# Substitutions in an antibody Fv against a cupin domain protein

The target was a cupin type-2 domain-containing protein from Anaerolineae, possibly a single domain of it: MKESEVMIKTETVRVRIMSLEPRETADWHYHTEVTDDIFCLTGTIMVRMKEPDEAVELTPGKRCRIKPRRTHQLENPDEETATYLLIQGVGKYDFNVAGI

The starting antibody Fv was: VH: QVQLTESGPGLVAPSQSLSITCTVSGFKLSSSVMHWVRQPPGKGLEWLVVINFYGDEVYNSALKSRLSISKDNSKSQVFLKMNSLQTDDTAMYYCARFNPEAYWGQGTTLTVSS VL: DIELTQSPATLSVTPGDSVSLSCRASQSIENNLHWYQQKSHESPRLLIKYVSTSASGIPSRFSGSGSGTDFTLSINSVETEDFGMYFCQQTIGQALTFGGGTKLEIK

Structure prediction before any mutation:
Amino acid sequence: MKESEVMIKTETVRVRIMSLEPRETADWHYHTEVTDDIFCLTGTIMVRMKEPDEAVELTPGKRCRIKPRRTHQLENPDEETATYLLIQGVGKYDFNVAGI
Amino acid sequence: QVQLTESGPGLVAPSQSLSITCTVSGFKLSSSVMHWVRQPPGKGLEWLVVINFYGDEVYNSALKSRLSISKDNSKSQVFLKMNSLQTDDTAMYYCARFNPEAYWGQGTTLTVSS
Amino acid sequence: DIELTQSPATLSVTPGDSVSLSCRASQSIENNLHWYQQKSHESPRLLIKYVSTSASGIPSRFSGSGSGTDFTLSINSVETEDFGMYFCQQTIGQALTFGGGTKLEIK
Repeated sequence: MKESEVMIKTETVRVRIMSLEPRETADWHYHTEVTDDIFCLTGTIMVRMKEPDEAVELTPGKRCRIKPRRTHQLENPDEETATYLLIQGVGKYDFNVAGI
Repeated sequence: QVQLTESGPGLVAPSQSLSITCTVSGFKLSSSVMHWVRQPPGKGLEWLVVINFYGDEVYNSALKSRLSISKDNSKSQVFLKMNSLQTDDTAMYYCARFNPEAYWGQGTTLTVSS
Repeated sequence: DIELTQSPATLSVTPGDSVSLSCRASQSIENNLHWYQQKSHESPRLLIKYVSTSASGIPSRFSGSGSGTDFTLSINSVETEDFGMYFCQQTIGQALTFGGGTKLEIK
């Protein structure tokens, strides 16, 4: 997974373009304060969430919002590079790996 | 099976720079959160730095000016660099993954001596 | 940064004794507290994750309790293989931290 461009980075908001290679994942994690807004730009992004279990496929122009403390995973299920706009805020950014 | 293996120079003179490599197998580095931790002889564990799968880096605030972390996902390698080494940087250096399960490398010893 | 303070620094016991090791956080870490054992010349070994959940393969004589800022590792009926260092670790903050350790030794 690669950060292709940092558009905004403040104490409470992060906006960046991310790149997922074929079959690459952002594994199960959550944030305690920020909301994740994920906008697919190219390719396909599979977003999986827990409590409740939910799966959303994002194609270009589609969006998924993930509330604070909701454990989620992103995956590129395809053989082509996928890119997405990631908006994280408002709140203090943290990163918590969920792996139980 | 998960393996983490550190390799480094062993002995380095003061004021020089350290470069240590962690090679991983049994999991995808590109999807993982990786840490460096050190332990001076006879002392406790000191967390140094983390790199996550977004590429975010968070450093121990006391050492931030001297540390950098990077990785090469295609080679399954994580790199630690530390500048301006002093004798009190002598320690065992570990790479680790703490979630979903805790995995530690065997460590590599760095001695900073003339 | 979140500091973890472990006490006592050293605990001298006879095999068969039961002991408690303390870890105190400088601010609430909720349940994000883990315990490690480290024997001489070895990498740390996870014992307890998330305050009270045993890691795979850990003997039942090890248990954890606490919440917020005050945490305890209990070893019921210490065995000779249990002597070594014990560290707590917090994982809620951006900068992870370890406690200074408690040495469990025979006497």

Numbering is sequential along each chain; H: and L: mark the antibody's heavy and light chains, and unprefixed residues are the target's. All structures and binding outcomes here were predicted, not measured.

The site combined strand residues, including Arg14, Arg16, Met18 and Leu86, with Met1, the loop from Pro22 to Tyr30, and the tail from Tyr93 to Ile100. At the start, H:Phe53 and H:Tyr54 lay against Met1, His29 and Phe95, H:Asp56 paired with Arg14 and Arg16, and L:Tyr50 rested on Ile100.

## H:K28D, H:S30G, H:N52Y and H:Y54E

The mutant combining H:K28D, H:S30G, H:N52Y and H:Y54E was predicted to bind far more weakly than the starting design and was dropped. It could not be placed reliably on the target. Originally, H:Lys28 had grazed the loop at Glu24, H:Ser30 had hydrogen-bonded to Glu24, H:Asn52 had touched Phe95, and H:Tyr54 had nestled among Met18, Leu86 and Phe95. A carboxylate in that largely hydrophobic patch was plausibly costly, but no substitution was isolated.

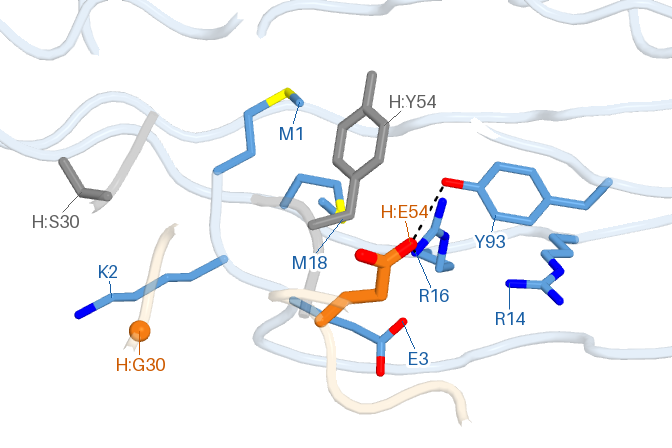
H:Y54E and H:S30G are shown with Met1, Arg14, Arg16 and Met18, with old side chains gray, new ones orange and target residues blue. The close-ups each come from a single predicted structure, whose polar contacts are dashed; some don't hold up in repeat predictions, and the text doesn't count them.

## H:K28S

H:K28S was expected to leave binding about the same and was not kept. In CDR-H1, the lysine had only brushed Pro22, Arg23 and Glu24, and serine still brushed Glu24. The positive charge apparently contributed little.

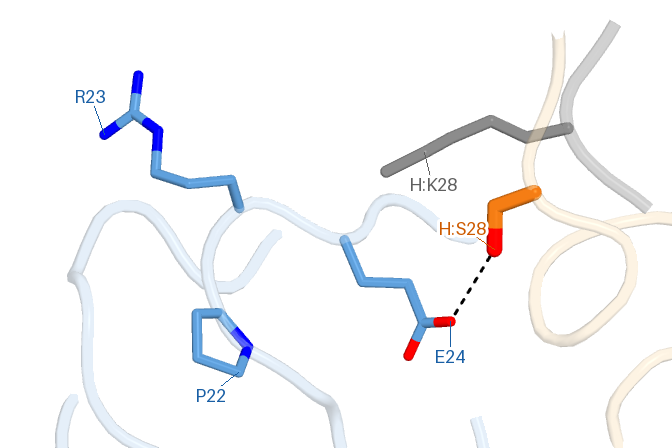
H:K28S is shown with Pro22, Arg23 and Glu24.

## L:I92H

With L:I92H, the Fv was predicted to bind more tightly and became the best design so far. The CDR-L3 isoleucine had grazed Asn96, and histidine added equally faint contact with Tyr30 and Arg69. Elsewhere, H:Phe98 met Ile100, H:Asn99 hydrogen-bonded to the Ala98 backbone and L:Gln94 met Asp94, while H:Val33 left Val97. The benefit may have come indirectly, through a better seating of the target's tail.

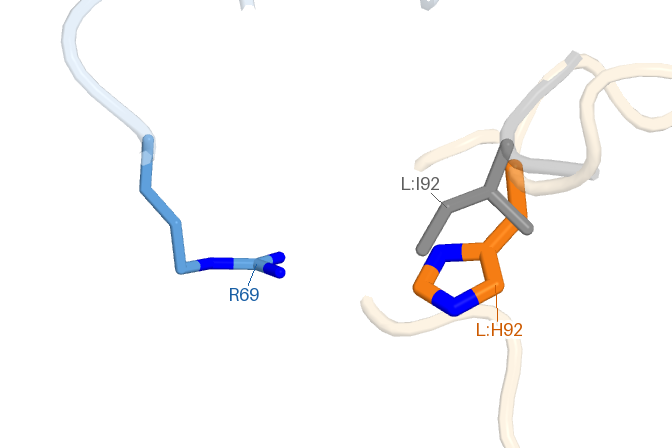
L:I92H is shown with Arg69, with the old binder laid onto the new pose.

## H:E101G

H:E101G was expected to help and was carried forward. The CDR-H3 glutamate had made no lasting contact, whereas glycine lightly touched Gly99 and Ile100. L:Thr91 gained packing against Ile100, although L:Glu30 lost its salt bridge to Arg69. Removing a charged side chain with no target partner may have let the tail settle closer.

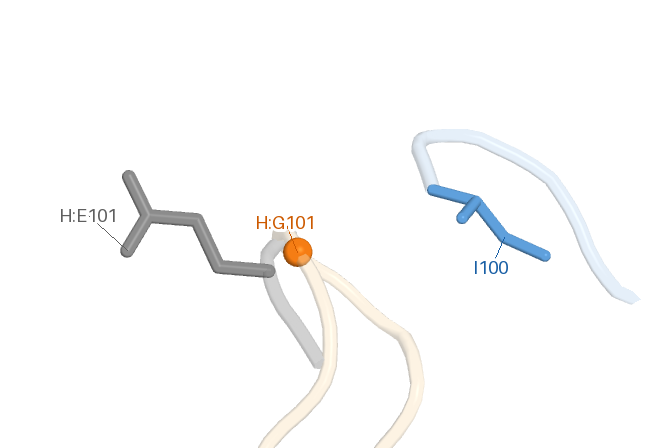
H:E101G is shown with Ile100.

## L:N32Y

The L:N32Y mutant was less likely to bind, by the model, than the best design so far and was set aside. In CDR-L1, tyrosine packed against Tyr30, which asparagine had hardly reached, but L:Thr91 lost Ile100. The larger ring may have gained its contact at the expense of the tail's fit.

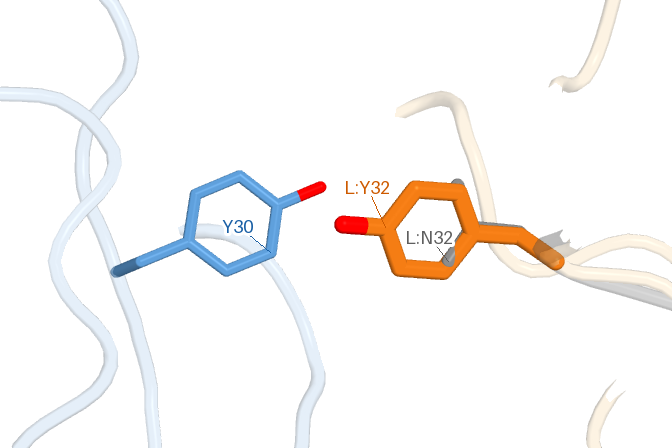
L:N32Y is shown with Tyr30.

## L:H34V

L:H34V was expected to give a much weaker binder, so histidine stayed. It had packed against Ile100 from CDR-L1, and the shorter valine scarcely reached that far. H:Asn99 also exchanged its packing against Trp28 and Gly99 for Val97. The histidine ring probably formed part of the seat for the target's last residue.

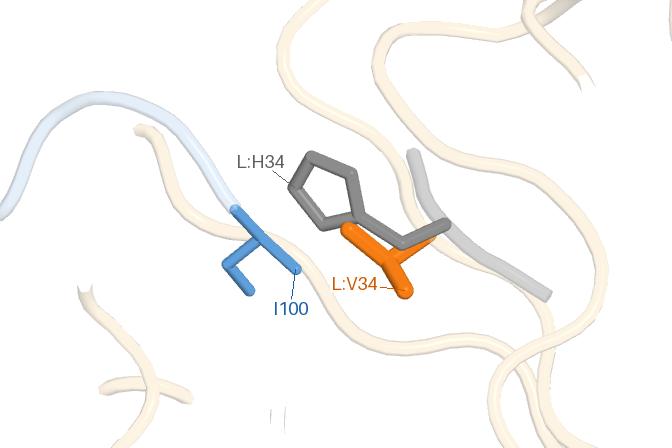
L:H34V is shown with Ile100.

## H:F53R

Binding was predicted to be far weaker with H:F53R, which was discarded. The CDR-H2 phenylalanine had contacted Met1, Ala26, Asp27, His29 and Phe95. Arginine kept only Ala26 of these, adding a salt bridge to Glu24 and a hydrogen bond to Tyr84, while CDR-H1 lost hydrogen bonds to Met1 and Asp27. The new polar contacts apparently could not replace a ring bridging separate target segments.

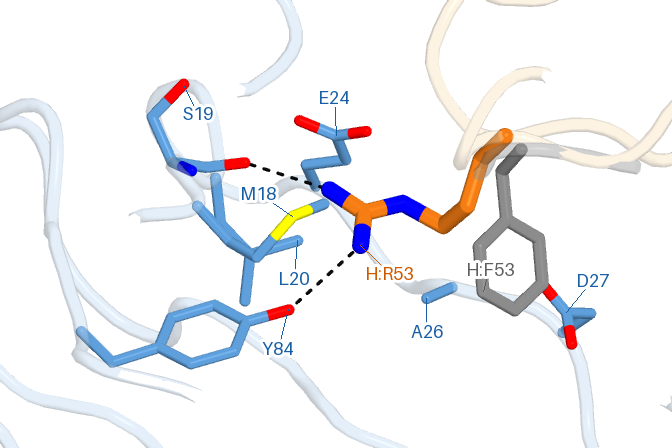
H:F53R is shown with Glu24, Ala26, Asp27 and Tyr84.

## L:Y50G

L:Y50G was expected to hurt badly and was not adopted. The CDR-L2 tyrosine had lain against Ile100 and hydrogen-bonded to the backbone of Gly99 and Ile100. Glycine, with neither ring nor hydroxyl, made no stable contact. H:Ser31 also lost its hold on Ala26 and Asp27, suggesting that the disturbance spread across the interface.

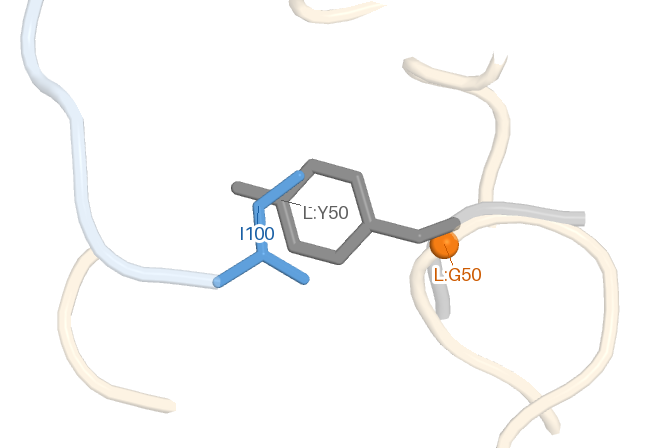
L:Y50G is shown with Ile100, with the old binder laid onto the new pose.

## L:T91V

By the model, L:T91V made the Fv much less likely to bind, and threonine was retained. This CDR-L3 residue had packed against Val97 and Ile100; valine held neither, and H:Ser31 lost loop contacts. Valine is nearly the same shape, so the hydroxyl may have helped position CDR-L3, but the contacts did not show how.

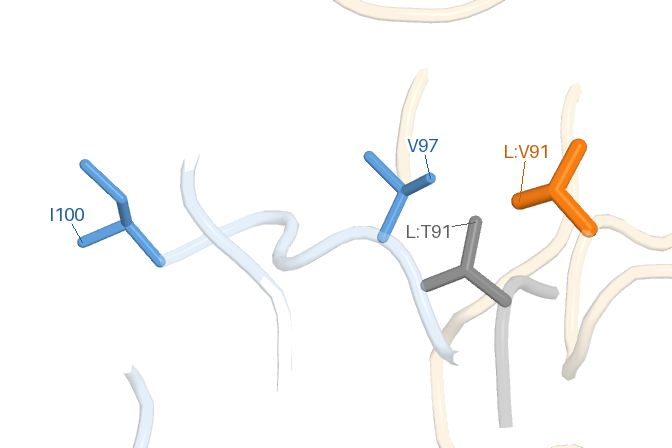
L:T91V is shown with Val97 and Ile100.

## H:N99Q

The H:N99Q mutant was expected to be a stronger binder and became the best design so far. In CDR-H3, glutamine preserved asparagine's hydrogen bonds to the Trp28 and Ala98 backbones and its contact with Asp27, while other packing moved from Trp28 and Gly99 to Val97. The extra methylene may have offered Val97 a nonpolar surface without sacrificing the amide's bonds.

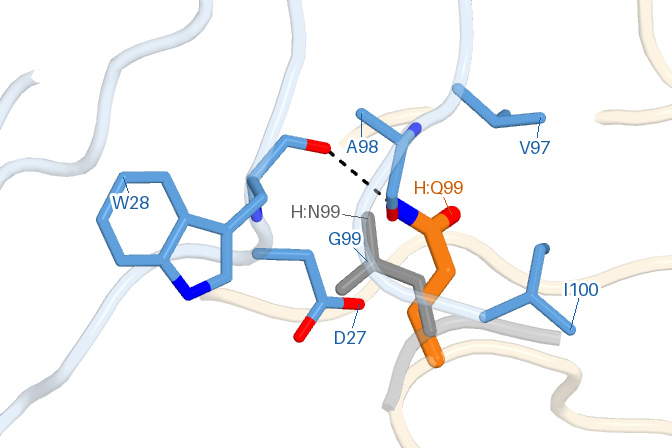
H:N99Q is shown with Asp27, Trp28, Val97, Ala98 and Gly99.

## H:K28S, H:S31G, L:H92F and L:Q94S

Together, H:K28S, H:S31G, L:H92F and L:Q94S were predicted to make little difference, and the mutant was not kept. H:Ser28 lost lysine's hydrogen bond to the Pro22 backbone. H:Gly31 gave up packing and a bond to Thr25 but retained main-chain bonds to Glu24 and Asp27. L:Phe92 remained peripheral, and L:Ser94 left Asp94 but still bonded to the Phe95 backbone. The restored salt bridge from L:Glu30 to Arg69 may have offset these losses.

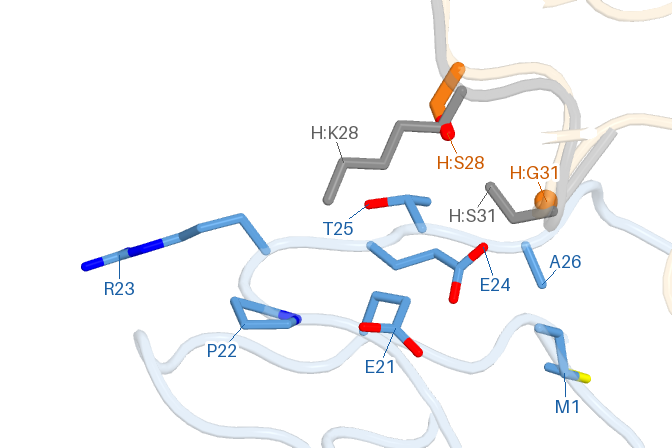
H:S31G and H:K28S are shown with Pro22, Glu24, Thr25 and Ala26.

## H:V58F, H:P100D, L:G93S and L:Q94S

The mutant carrying H:V58F, H:P100D, L:G93S and L:Q94S was predicted to bind more tightly, and all four were carried forward. In CDR-H2, H:Phe58 covered Tyr93, Asp94 and Phe95, where valine had made no lasting contact. H:Asp100 formed a main-chain hydrogen bond with Gly99, possibly using the amide hydrogen that proline lacks. L:Ser93 newly grazed Asn96, and L:Ser94 traded packing against Asp94 for a hydrogen bond to Asn96. These gains along the tail seemed to outweigh H:Gln99's lost Trp28 bond and Val97 packing, though no single substitution could be credited.

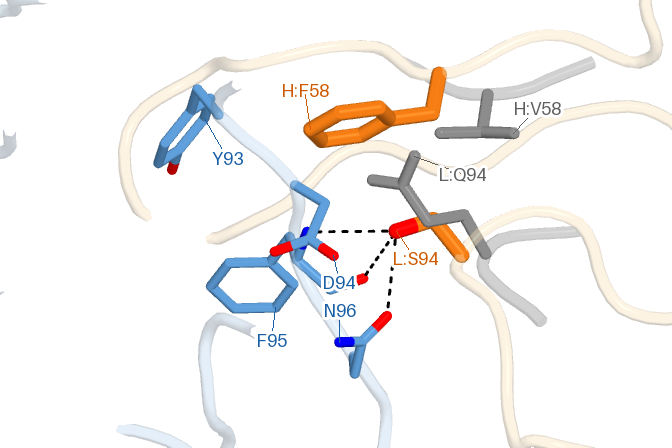
L:Q94S and H:V58F are shown with Tyr93, Asp94, Phe95 and Asn96.

## H:S31R, H:Y54W, L:Y50R and L:H92N

Combining H:S31R, H:Y54W, L:Y50R and L:H92N was expected to hurt greatly, so the best design so far stood. H:Arg31 bonded to the Arg23 backbone in place of serine's contacts with Glu24, Thr25 and Asp27. H:Trp54 exchanged Arg16 for His29. L:Arg50 kept a bond to the Ile100 backbone but lost tyrosine's packing and its bond to Gly99, while L:Asn92 stayed marginal. The losses at H:Arg31 and L:Arg50 were plausible causes, but their effects were not separated.

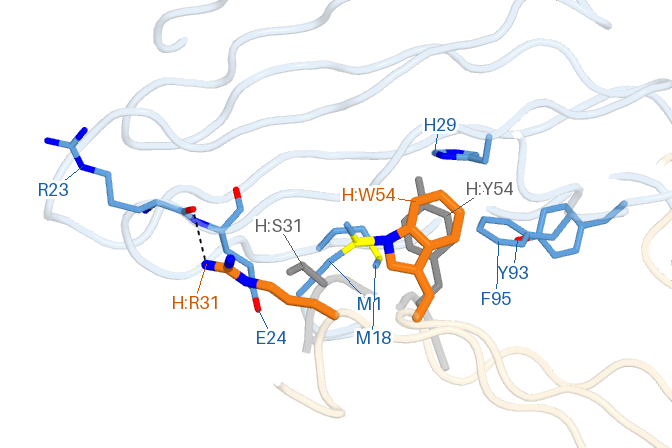
H:Y54W and H:S31R are shown with Met18, Arg23, Glu24, His29 and Phe95.

## L:K49R

The L:K49R mutant was about as likely to bind, by the model, as the best design so far, and lysine stayed. At this framework position, both residues lay against Ile100 and hydrogen-bonded to its backbone. Either long, basic side chain seemed to serve.

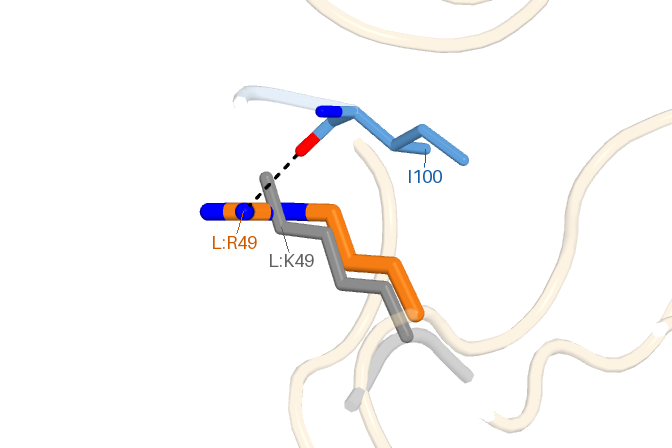
L:K49R is shown with Ile100.

## H:S30N, H:N52Y, H:F53V and L:N32F

H:S30N, H:N52Y, H:F53V and L:N32F together were expected to give a far weaker binder and were dropped. No reliable complex emerged, leaving the new contacts unknown. H:Ser30 had bonded to Met1 and Glu24, H:Asn52 had touched Phe95, H:Phe53 had bridged loop and tail, and L:Asn32 had grazed Tyr30. Shrinking H:Phe53 or crowding Phe95 could have been responsible. Both mutants containing H:N52Y lacked a dependable pose, but it was never tested alone.

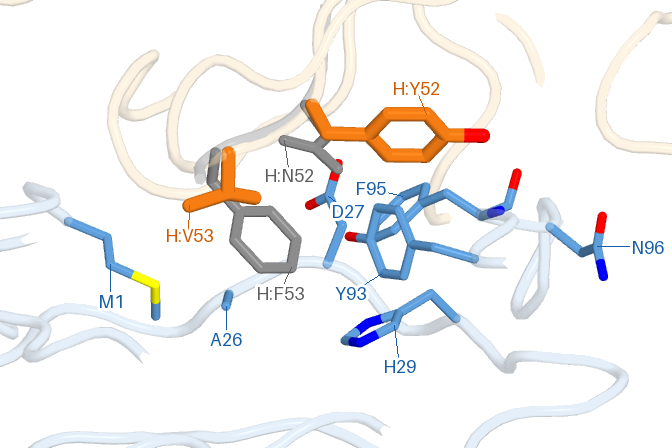
H:F53V and H:N52Y are shown with Met1, Ala26, Asp27, His29 and Phe95, with the mutant laid onto the earlier design's pose.

## The final design

The best design overall carried H:V58F, H:N99Q, H:P100D, H:E101G, L:I92H, L:G93S and L:Q94S. It was predicted to bind far more tightly than the start, with a confidently modelled interface.

Its sequence was: VH: QVQLTESGPGLVAPSQSLSITCTVSGFKLSSSVMHWVRQPPGKGLEWLVVINFYGDEFYNSALKSRLSISKDNSKSQVFLKMNSLQTDDTAMYYCARFQDGAYWGQGTTLTVSS VL: DIELTQSPATLSVTPGDSVSLSCRASQSIENNLHWYQQKSHESPRLLIKYVSTSASGIPSRFSGSGSGTDFTLSINSVETEDFGMYFCQQTHSSALTFGGGTKLEIK

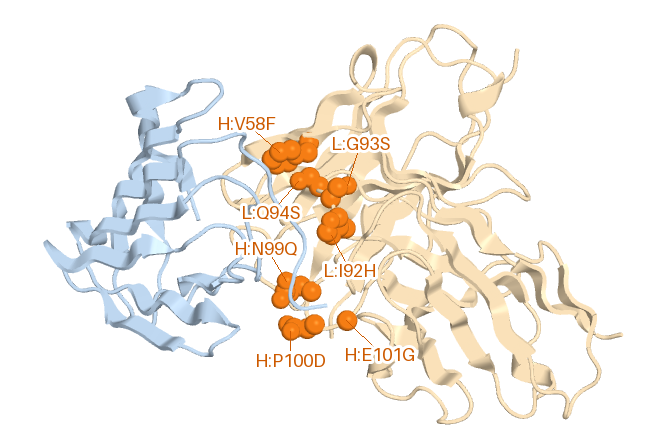
The final complex is shown with the target pale blue, the binder pale orange, and side chains that differ from the start as orange spheres.

## What the predictions favored

The predictions favored aromatic CDR-H2 side chains around Phe95: H:Phe53, H:Tyr54 and, as part of a combined change, H:Phe58. Beside them, acidic H:Asp56 paired with Arg14 and Arg16. The loop from Glu24 to Asp27 was held by small CDR-H1 residues, largely through hydrogen bonds involving backbone, and by a salt bridge from H:Arg97.

At the tail, they favored rings at L:His34 and L:Tyr50 against Ile100, a long basic residue at L:Lys49, and L:Thr91 beside Val97. H:Gln99, H:Gly101 and L:His92 were each expected to help, while the hydrogen-bonding H:Asp100 and L:Ser94 were supported only within a group.

The substitutions to avoid were those that removed the rings of H:Phe53, L:His34 or L:Tyr50, took the hydroxyl from L:Thr91, or enlarged L:Asn32 to tyrosine. In the model, a new salt bridge did not make up for losing these rings or the threonine.